# A nanobody against a halobacterial output domain-containing protein

The starting design is a 113-residue nanobody, modelled against an acidic, mostly loop-built surface of a halobacterial output domain-containing protein. All structures and binding effects here are computed predictions, not experimental measurements.

Target: MSFEKFDDAGSERGRPPGSDPMVSLRKSGSIGINRPALSAYFENDDGAIMYYDADDDQIGIEPVADNEADDAAYSVTKTDSGGTIAPKTFLERYDLVPDVTTQFDPRHDDEEGLVVVDLDDPMGTHGSAEDGGDEDGAE

Starting nanobody: EVQLVESGGGVVQPGGSLRLSCVASRITVSKHRMAWYRQTPGNQRDWLATIYRSGITIYADSVKGRFTVSRDNAKNTVYLQMNSLRPEDTALYYCRDRKDGYWGQGTLVTVSS

The predicted pose of the binder on its target:
Amino acid sequence: MSFEKFDDAGSERGRPPGSDPMVSLRKSGSIGINRPALSAYFENDDGAIMYYDADDDQIGIEPVADNEADDAAYSVTKTDSGGTIAPKTFLERYDLVPDVTTQFDPRHDDEEGLVVVDLDDPMGTHGSAEDGGDEDGAE
Amino acid sequence: EVQLVESGGGVVQPGGSLRLSCVASRITVSKHRMAWYRQTPGNQRDWLATIYRSGITIYADSVKGRFTVSRDNAKNTVYLQMNSLRPEDTALYYCRDRKDGYWGQGTLVTVSS
């Protein structure tokens, strides 16, 4: 074949579409997990336990193998496009249902065994995010 | 007790501009998600814009391109710059600390000829 495969399409930051883990906090009260995040963090797990860290404004998601083994676990519904958790009671309890569906880059905290979503650091290209939100003090 | 005090509302003609201020006490605005809402009589509060701790801003479609949220960390103040104002922008405007859930008391904006 004389054609070369191009696998770096459309990435302004060197990030191919669909290759990075992403977690979506939806206005409906569900959490979307894209395919890369599902593979990285929930490959063999069908449940999730939800945690909230109010001091740092972070959600922790603990993957668990069987959502019926713990009453606190929510199901992780898996499809070809990714996964969904419907933790509406958890989100409402802590007033975390977002004003608009918001996307995040998750990280994994190996010591806690949690997928961590920092609610103060949404992806920079989601919605109408703009540079220079700070005015800085007049110095 | 946390206080959020909005100001800068008033009467303005269509096409005009206003800048709203939200001065906070007992919280540091740069460490909290801060947001603006508005409310017309008989309706729920509508979300307008959010500024995140990181400085990233997001907007409702109805105000994108006309409204800008910003903050001045030295003054512990969040701003809403409103340009190209329309009669449907007439409302009571509130700021909110989205981390702890505090609301201000609101400032009235009236857009009329």

Numbering is sequential along each chain, with no antibody scheme. The nanobody's Arg33, in CDR1, reaches target Asp57 and Leu119. CDR2 lies along the target loop around Asp120 and Pro122, while CDR3 meets target Asp95 and Asp99. Framework Tyr37 and Trp47 also rest on that Asp99.

Each round makes one change to the nanobody's parent sequence, the best design so far.

## Round 1: Tyr59 to His

Tyr59, in CDR2, only grazes target Ser128. With His in its place, predicted binding is essentially unchanged, and the parent stays. His makes no lasting contact, suggesting a peripheral position.

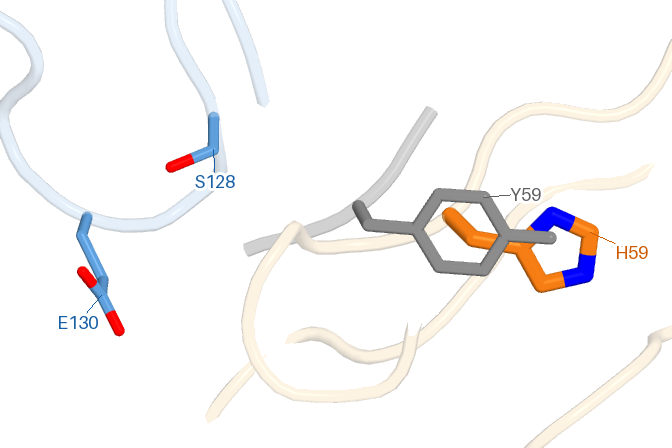
Tyr59 to His near target Ser128 and Glu130, with the old side chain gray, the new one orange and target residues blue. Each close-up shows one of several predicted models, with close polar atoms joined by dashes; only those that persist from model to model count as bonds in the text.

## Round 2: Tyr52 to Val

Tyr52, in CDR2, packs against target Leu119, Asp120 and Pro122. Val scores below the parent and is dropped. The model cannot place this variant with confidence; a short, branched side chain probably cannot cover the surface that the ring does.

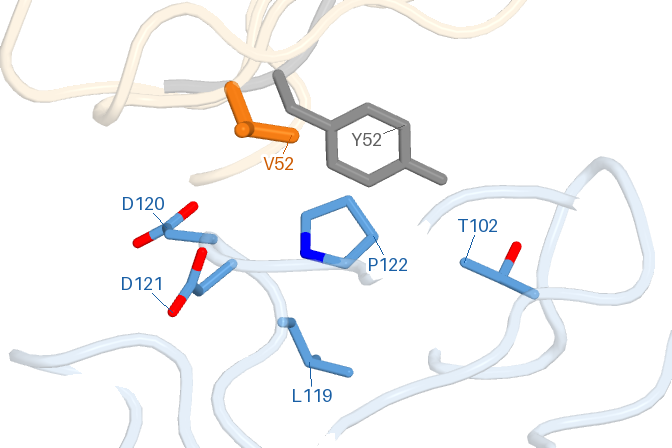
Tyr52 to Val, with target Leu119, Asp120 and Pro122.

## Round 3: Thr57 to Ile

Thr57, in CDR2, brushes target Ser128 and Ala129. Ile is predicted to boost binding and joins the parent sequence. The pose shifts, Ile has no steady target contact, and the nanobody's Tyr52 leaves target Asp120. These contacts do not explain the gain.

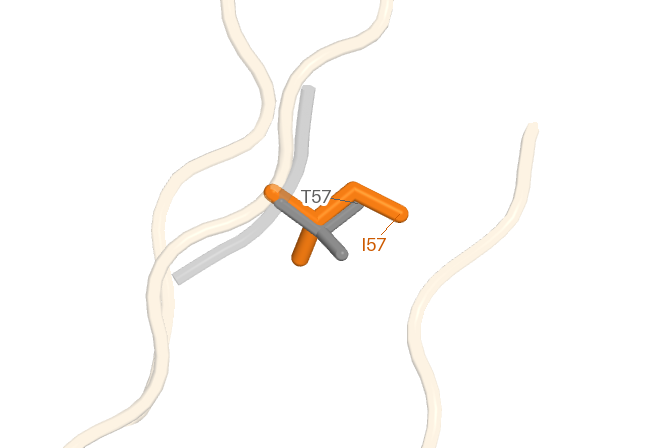
Thr57 to Ile, with the old binder laid onto the new pose.

## Round 4: Arg98 to Leu

Arg98, in CDR3, forms salt bridges with target Asp95 and Asp99 and hydrogen bonds to the backbone of Asp95 and Val97. Leu is predicted to diminish binding and is discarded. It holds no stable contact in the shifted pose, although the nanobody's Tyr52 regains target Asp120. Losing both charge and hydrogen-bond donors is the likely cost.

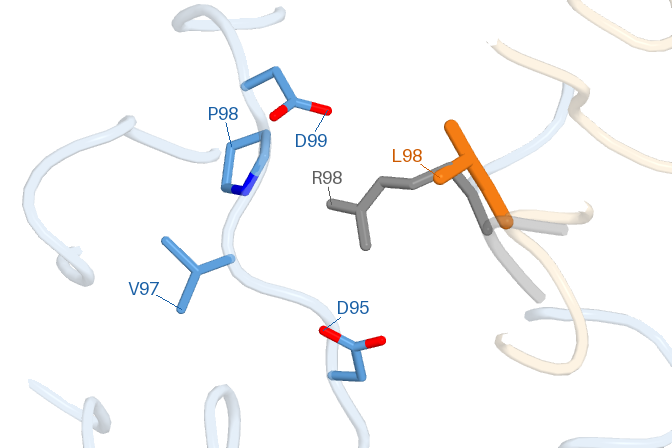
Arg98 to Leu, with target Asp95, Val97 and Asp99.

## Round 5: Ile56 to Phe

Ile56, in CDR2, rests on target Pro122. Phe scores below the parent, so Ile stays. The ring lies on target Gly124 and Thr125 instead, and the nanobody's Ser54 loses its hydrogen bond to the target's Asp120 backbone. Extra bulk may push CDR2 out of position.

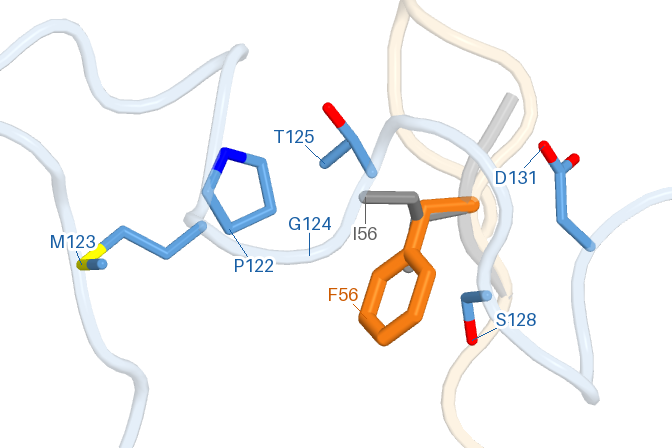
Ile56 to Phe near target Pro122, Gly124 and Thr125, with the old binder laid onto the new pose.

## Round 6: Tyr59 to Ser

In the current parent, Tyr59 has no consistent target contact. Ser scores about level with it and is not adopted. The pose moves, but Ser also stays clear of the target, so the ring appears dispensable.

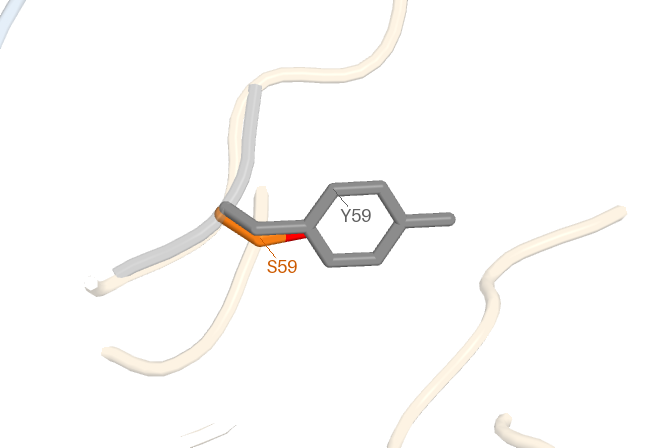
Tyr59 to Ser, with the old binder laid onto the new pose.

## Round 7: Tyr52 to Met

Tyr52 now packs on target Pro122. With Met, predicted binding is sharply reduced, and Tyr is retained. No reliable pose emerges. Aromatic rings pack well against proline, and a flexible hydrophobic chain seems a poor substitute.

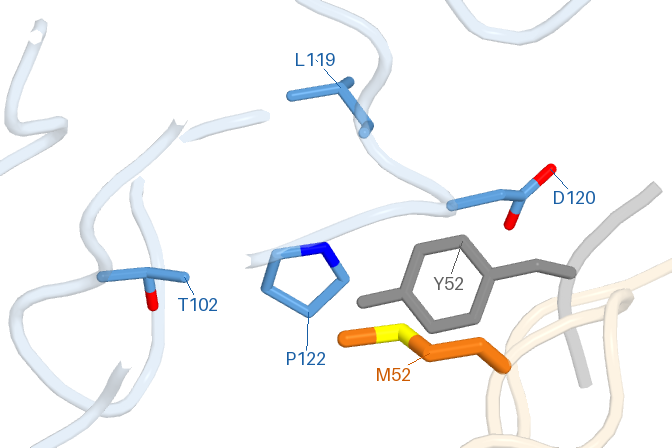
Tyr52 to Met, with target Leu119, Asp120 and Pro122.

## Round 8: Ile58 to Leu

Ile58, in CDR2, lies against target Thr125. Predicted binding is about the same with Leu, and the parent stands. In a shifted pose, Leu meets target Gly124 and Ala129, apparently trading one nonpolar contact for comparable ones.

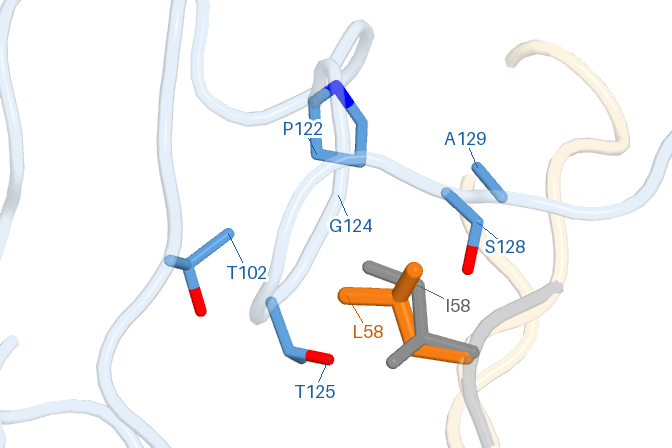
Ile58 to Leu near target Gly124, Thr125 and Ala129, with the old binder laid onto the new pose.

## Round 9: Tyr52 to Asn

Asn replaces the Tyr52 ring that sits on target Pro122. The variant scores far below the parent and is set aside. Its placement is uncertain. Like Val and Met, Asn lacks a broad aromatic face, which may be what this patch needs.

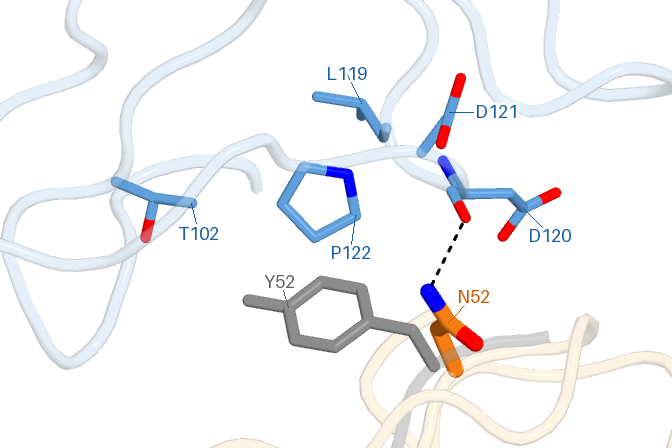
Tyr52 to Asn, with target Leu119, Asp120 and Pro122.

## Round 10: Arg98 to Lys

Arg98 links target Asp95, Asp99 and the Val97 backbone. Predicted binding is reduced with Lys, so Arg remains. Lys keeps only the salt bridge to Asp99. Charge alone seems insufficient: arginine's flat guanidinium group can donate hydrogen bonds across a wider span.

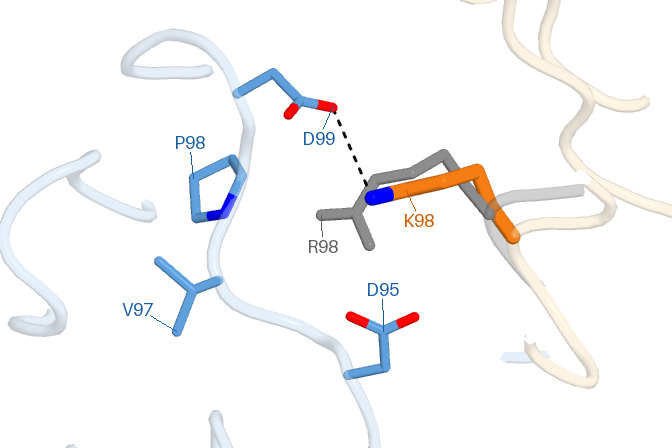
Arg98 to Lys, with target Asp95, Val97 and Asp99.

## Round 11: Arg33 to Leu

Arg33 forms a salt bridge with target Asp57 and packs on Leu119. Leu is predicted to diminish binding greatly and is not kept. The model finds no convincing pose. Leu probably lacks both the reach and the polar group to serve this mixed acidic and hydrophobic patch.

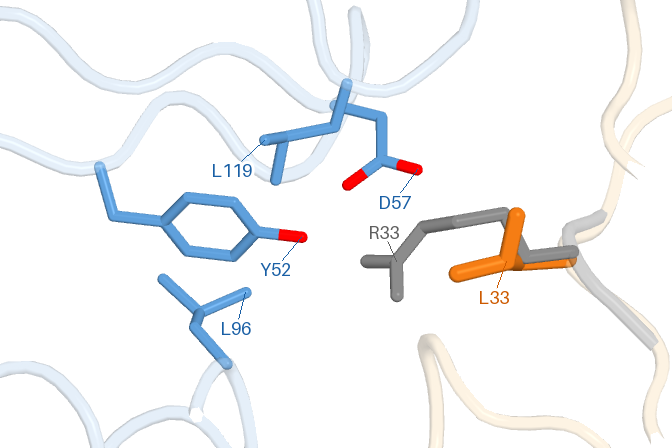
Arg33 to Leu near target Asp57, Leu96 and Leu119, with the variant laid onto the earlier pose.

## Round 12: Arg53 to Ser

Arg53, in CDR2, packs on target Asp120 and forms a salt bridge with it. Ser scores far above the parent and is carried forward with Ile57.

Ser still touches Asp120, and the pose shifts. The nanobody's Tyr52 returns to that residue, while its Ser54 gains a backbone-to-backbone hydrogen bond with Asp120 and a hydrogen bond to target Asp121. A smaller side chain plausibly lets the loops fit more closely, outweighing the lost salt bridge.

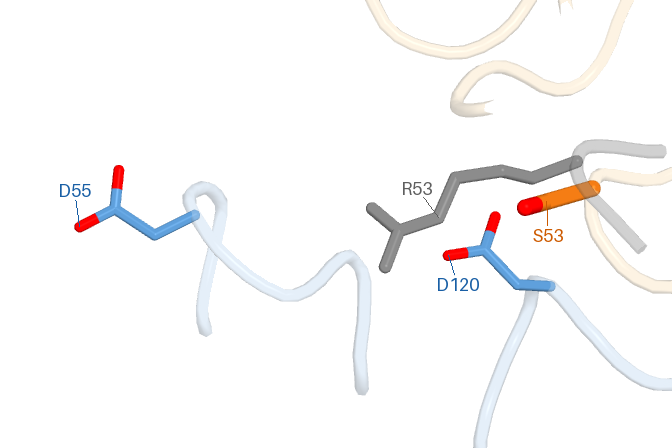
Arg53 to Ser, with target Asp55 and Asp120.

## Round 13: Ile56 to Val

Ile56 still packs on target Pro122. With Val, predicted binding is improved, and this change enters the parent sequence. Val keeps Pro122 and adds target Gly124 as the pose adjusts. Taken with the Phe result, this suggests a tight space that suits a compact side chain.

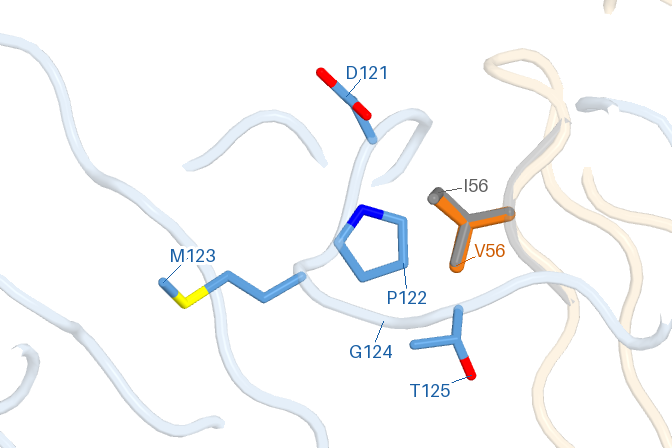
Ile56 to Val near target Pro122 and Gly124, with the old binder laid onto the new pose.

## Round 14: Arg98 to Thr

Arg98 retains its polar network with target Asp95, Val97 and Asp99. Thr scores below the parent and is dropped. It only skims Asp95, and in the shifted pose the nanobody's Arg33 leaves target Leu119. A short, neutral side chain apparently cannot span the network.

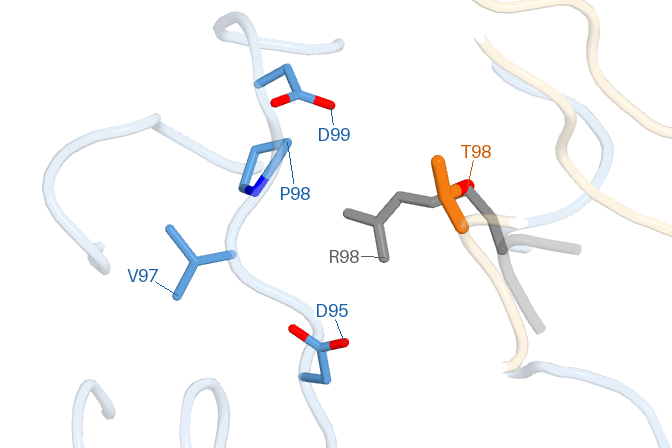
Arg98 to Thr, with target Asp95, Val97 and Asp99.

## Round 15: Ile57 to Ala

Ile57 now lightly touches target Thr125 and Gly127. Predicted binding is strongly reduced with Ala, and Ile stays. The pose moves and Ala makes no persistent contact. Losing such faint contacts hardly explains the drop; Ile may instead support the shape of CDR2 better than Thr or Ala.

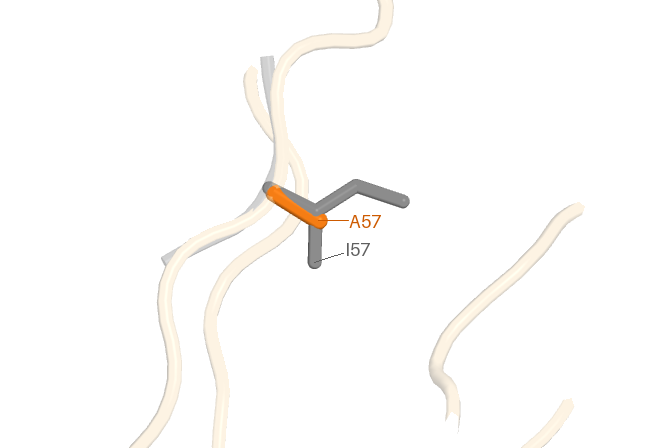
Ile57 to Ala, with the old binder laid onto the new pose.

## Round 16: Arg33 to Trp

Arg33 pairs with target Asp57 and leans on Leu119. Trp is predicted to diminish binding, so the parent is retained.

Trp packs on target Asp57, Leu96 and Leu119 and hydrogen bonds to Asp120. The nanobody's Ser53 gains a hydrogen bond to Asp120 and its Lys99 a salt bridge to Asp57, but its Tyr52 loses Asp120. Trp's size and polar group may preserve more than Leu does, yet the added contacts do not seem to replace arginine's charge and fit.

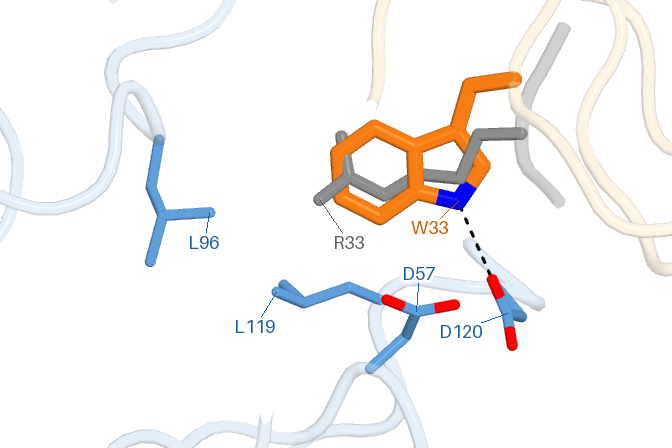
Arg33 to Trp, with target Asp57, Leu96, Leu119 and Asp120.

## Round 17: Ile58 to Pro

Ile58 now sits loosely by target Val100, Thr102, Pro122 and Met123. Pro scores far below the parent and is discarded. It packs on Val100 in a shifted pose. Since Leu is tolerated, the likely problem is proline's constrained backbone and missing amide hydrogen, which could distort the nanobody here.

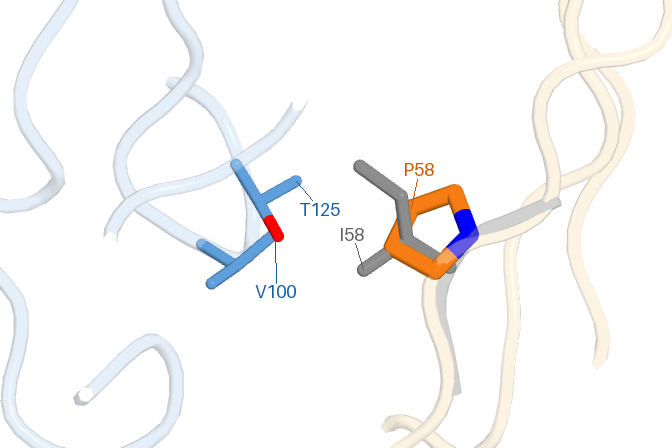
Ile58 to Pro near target Val100 and Thr125, with the old binder laid onto the new pose.

## The final design

The best design carries Thr57 to Ile, Arg53 to Ser and Ile56 to Val, all in CDR2. Its predicted binding is far above that of the start, and its interface is modelled with confidence.

Final nanobody: EVQLVESGGGVVQPGGSLRLSCVASRITVSKHRMAWYRQTPGNQRDWLATIYSSGVIIYADSVKGRFTVSRDNAKNTVYLQMNSLRPEDTALYYCRDRKDGYWGQGTLVTVSS

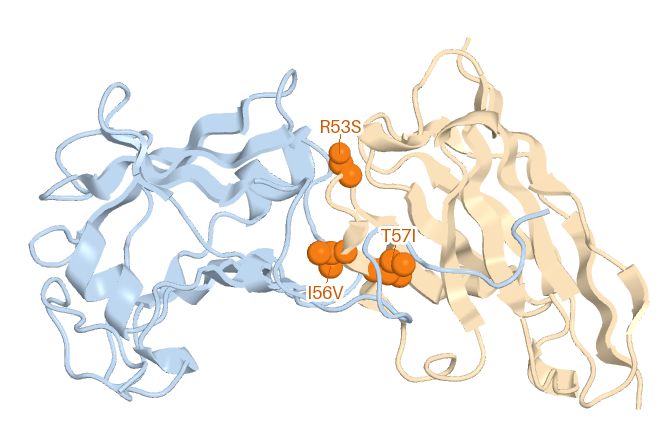
The final complex, with the target pale blue, the nanobody pale orange and the changed side chains as orange spheres.

## What this target wants from a binder

The predictions favor arginine at nanobody position 33, facing target Asp57 and Leu119, and at position 98, spanning target Asp95, Val97 and Asp99. The nanobody's Arg96, Tyr37 and Trp47 also contact this acidic stretch, though they are untested.

Along the target loop from Asp120 to Gly124, the models favor close fit. That means an aromatic Tyr at nanobody position 52, a small Ser at 53 that appears to let Ser54 hydrogen bond, and a compact Val at 56. Ile is preferred at 57 for reasons the contacts leave open. Position 58 accepts Ile or Leu, and 59 tolerates His or Ser.

The predictions argue against replacing Arg33 or Arg98, removing the ring at 52, adding bulk at 56, or placing Ala at 57 or Pro at 58. Even on this acidic target, position 53 suggests that a salt bridge is worth giving up when it allows the neighboring residues to fit better.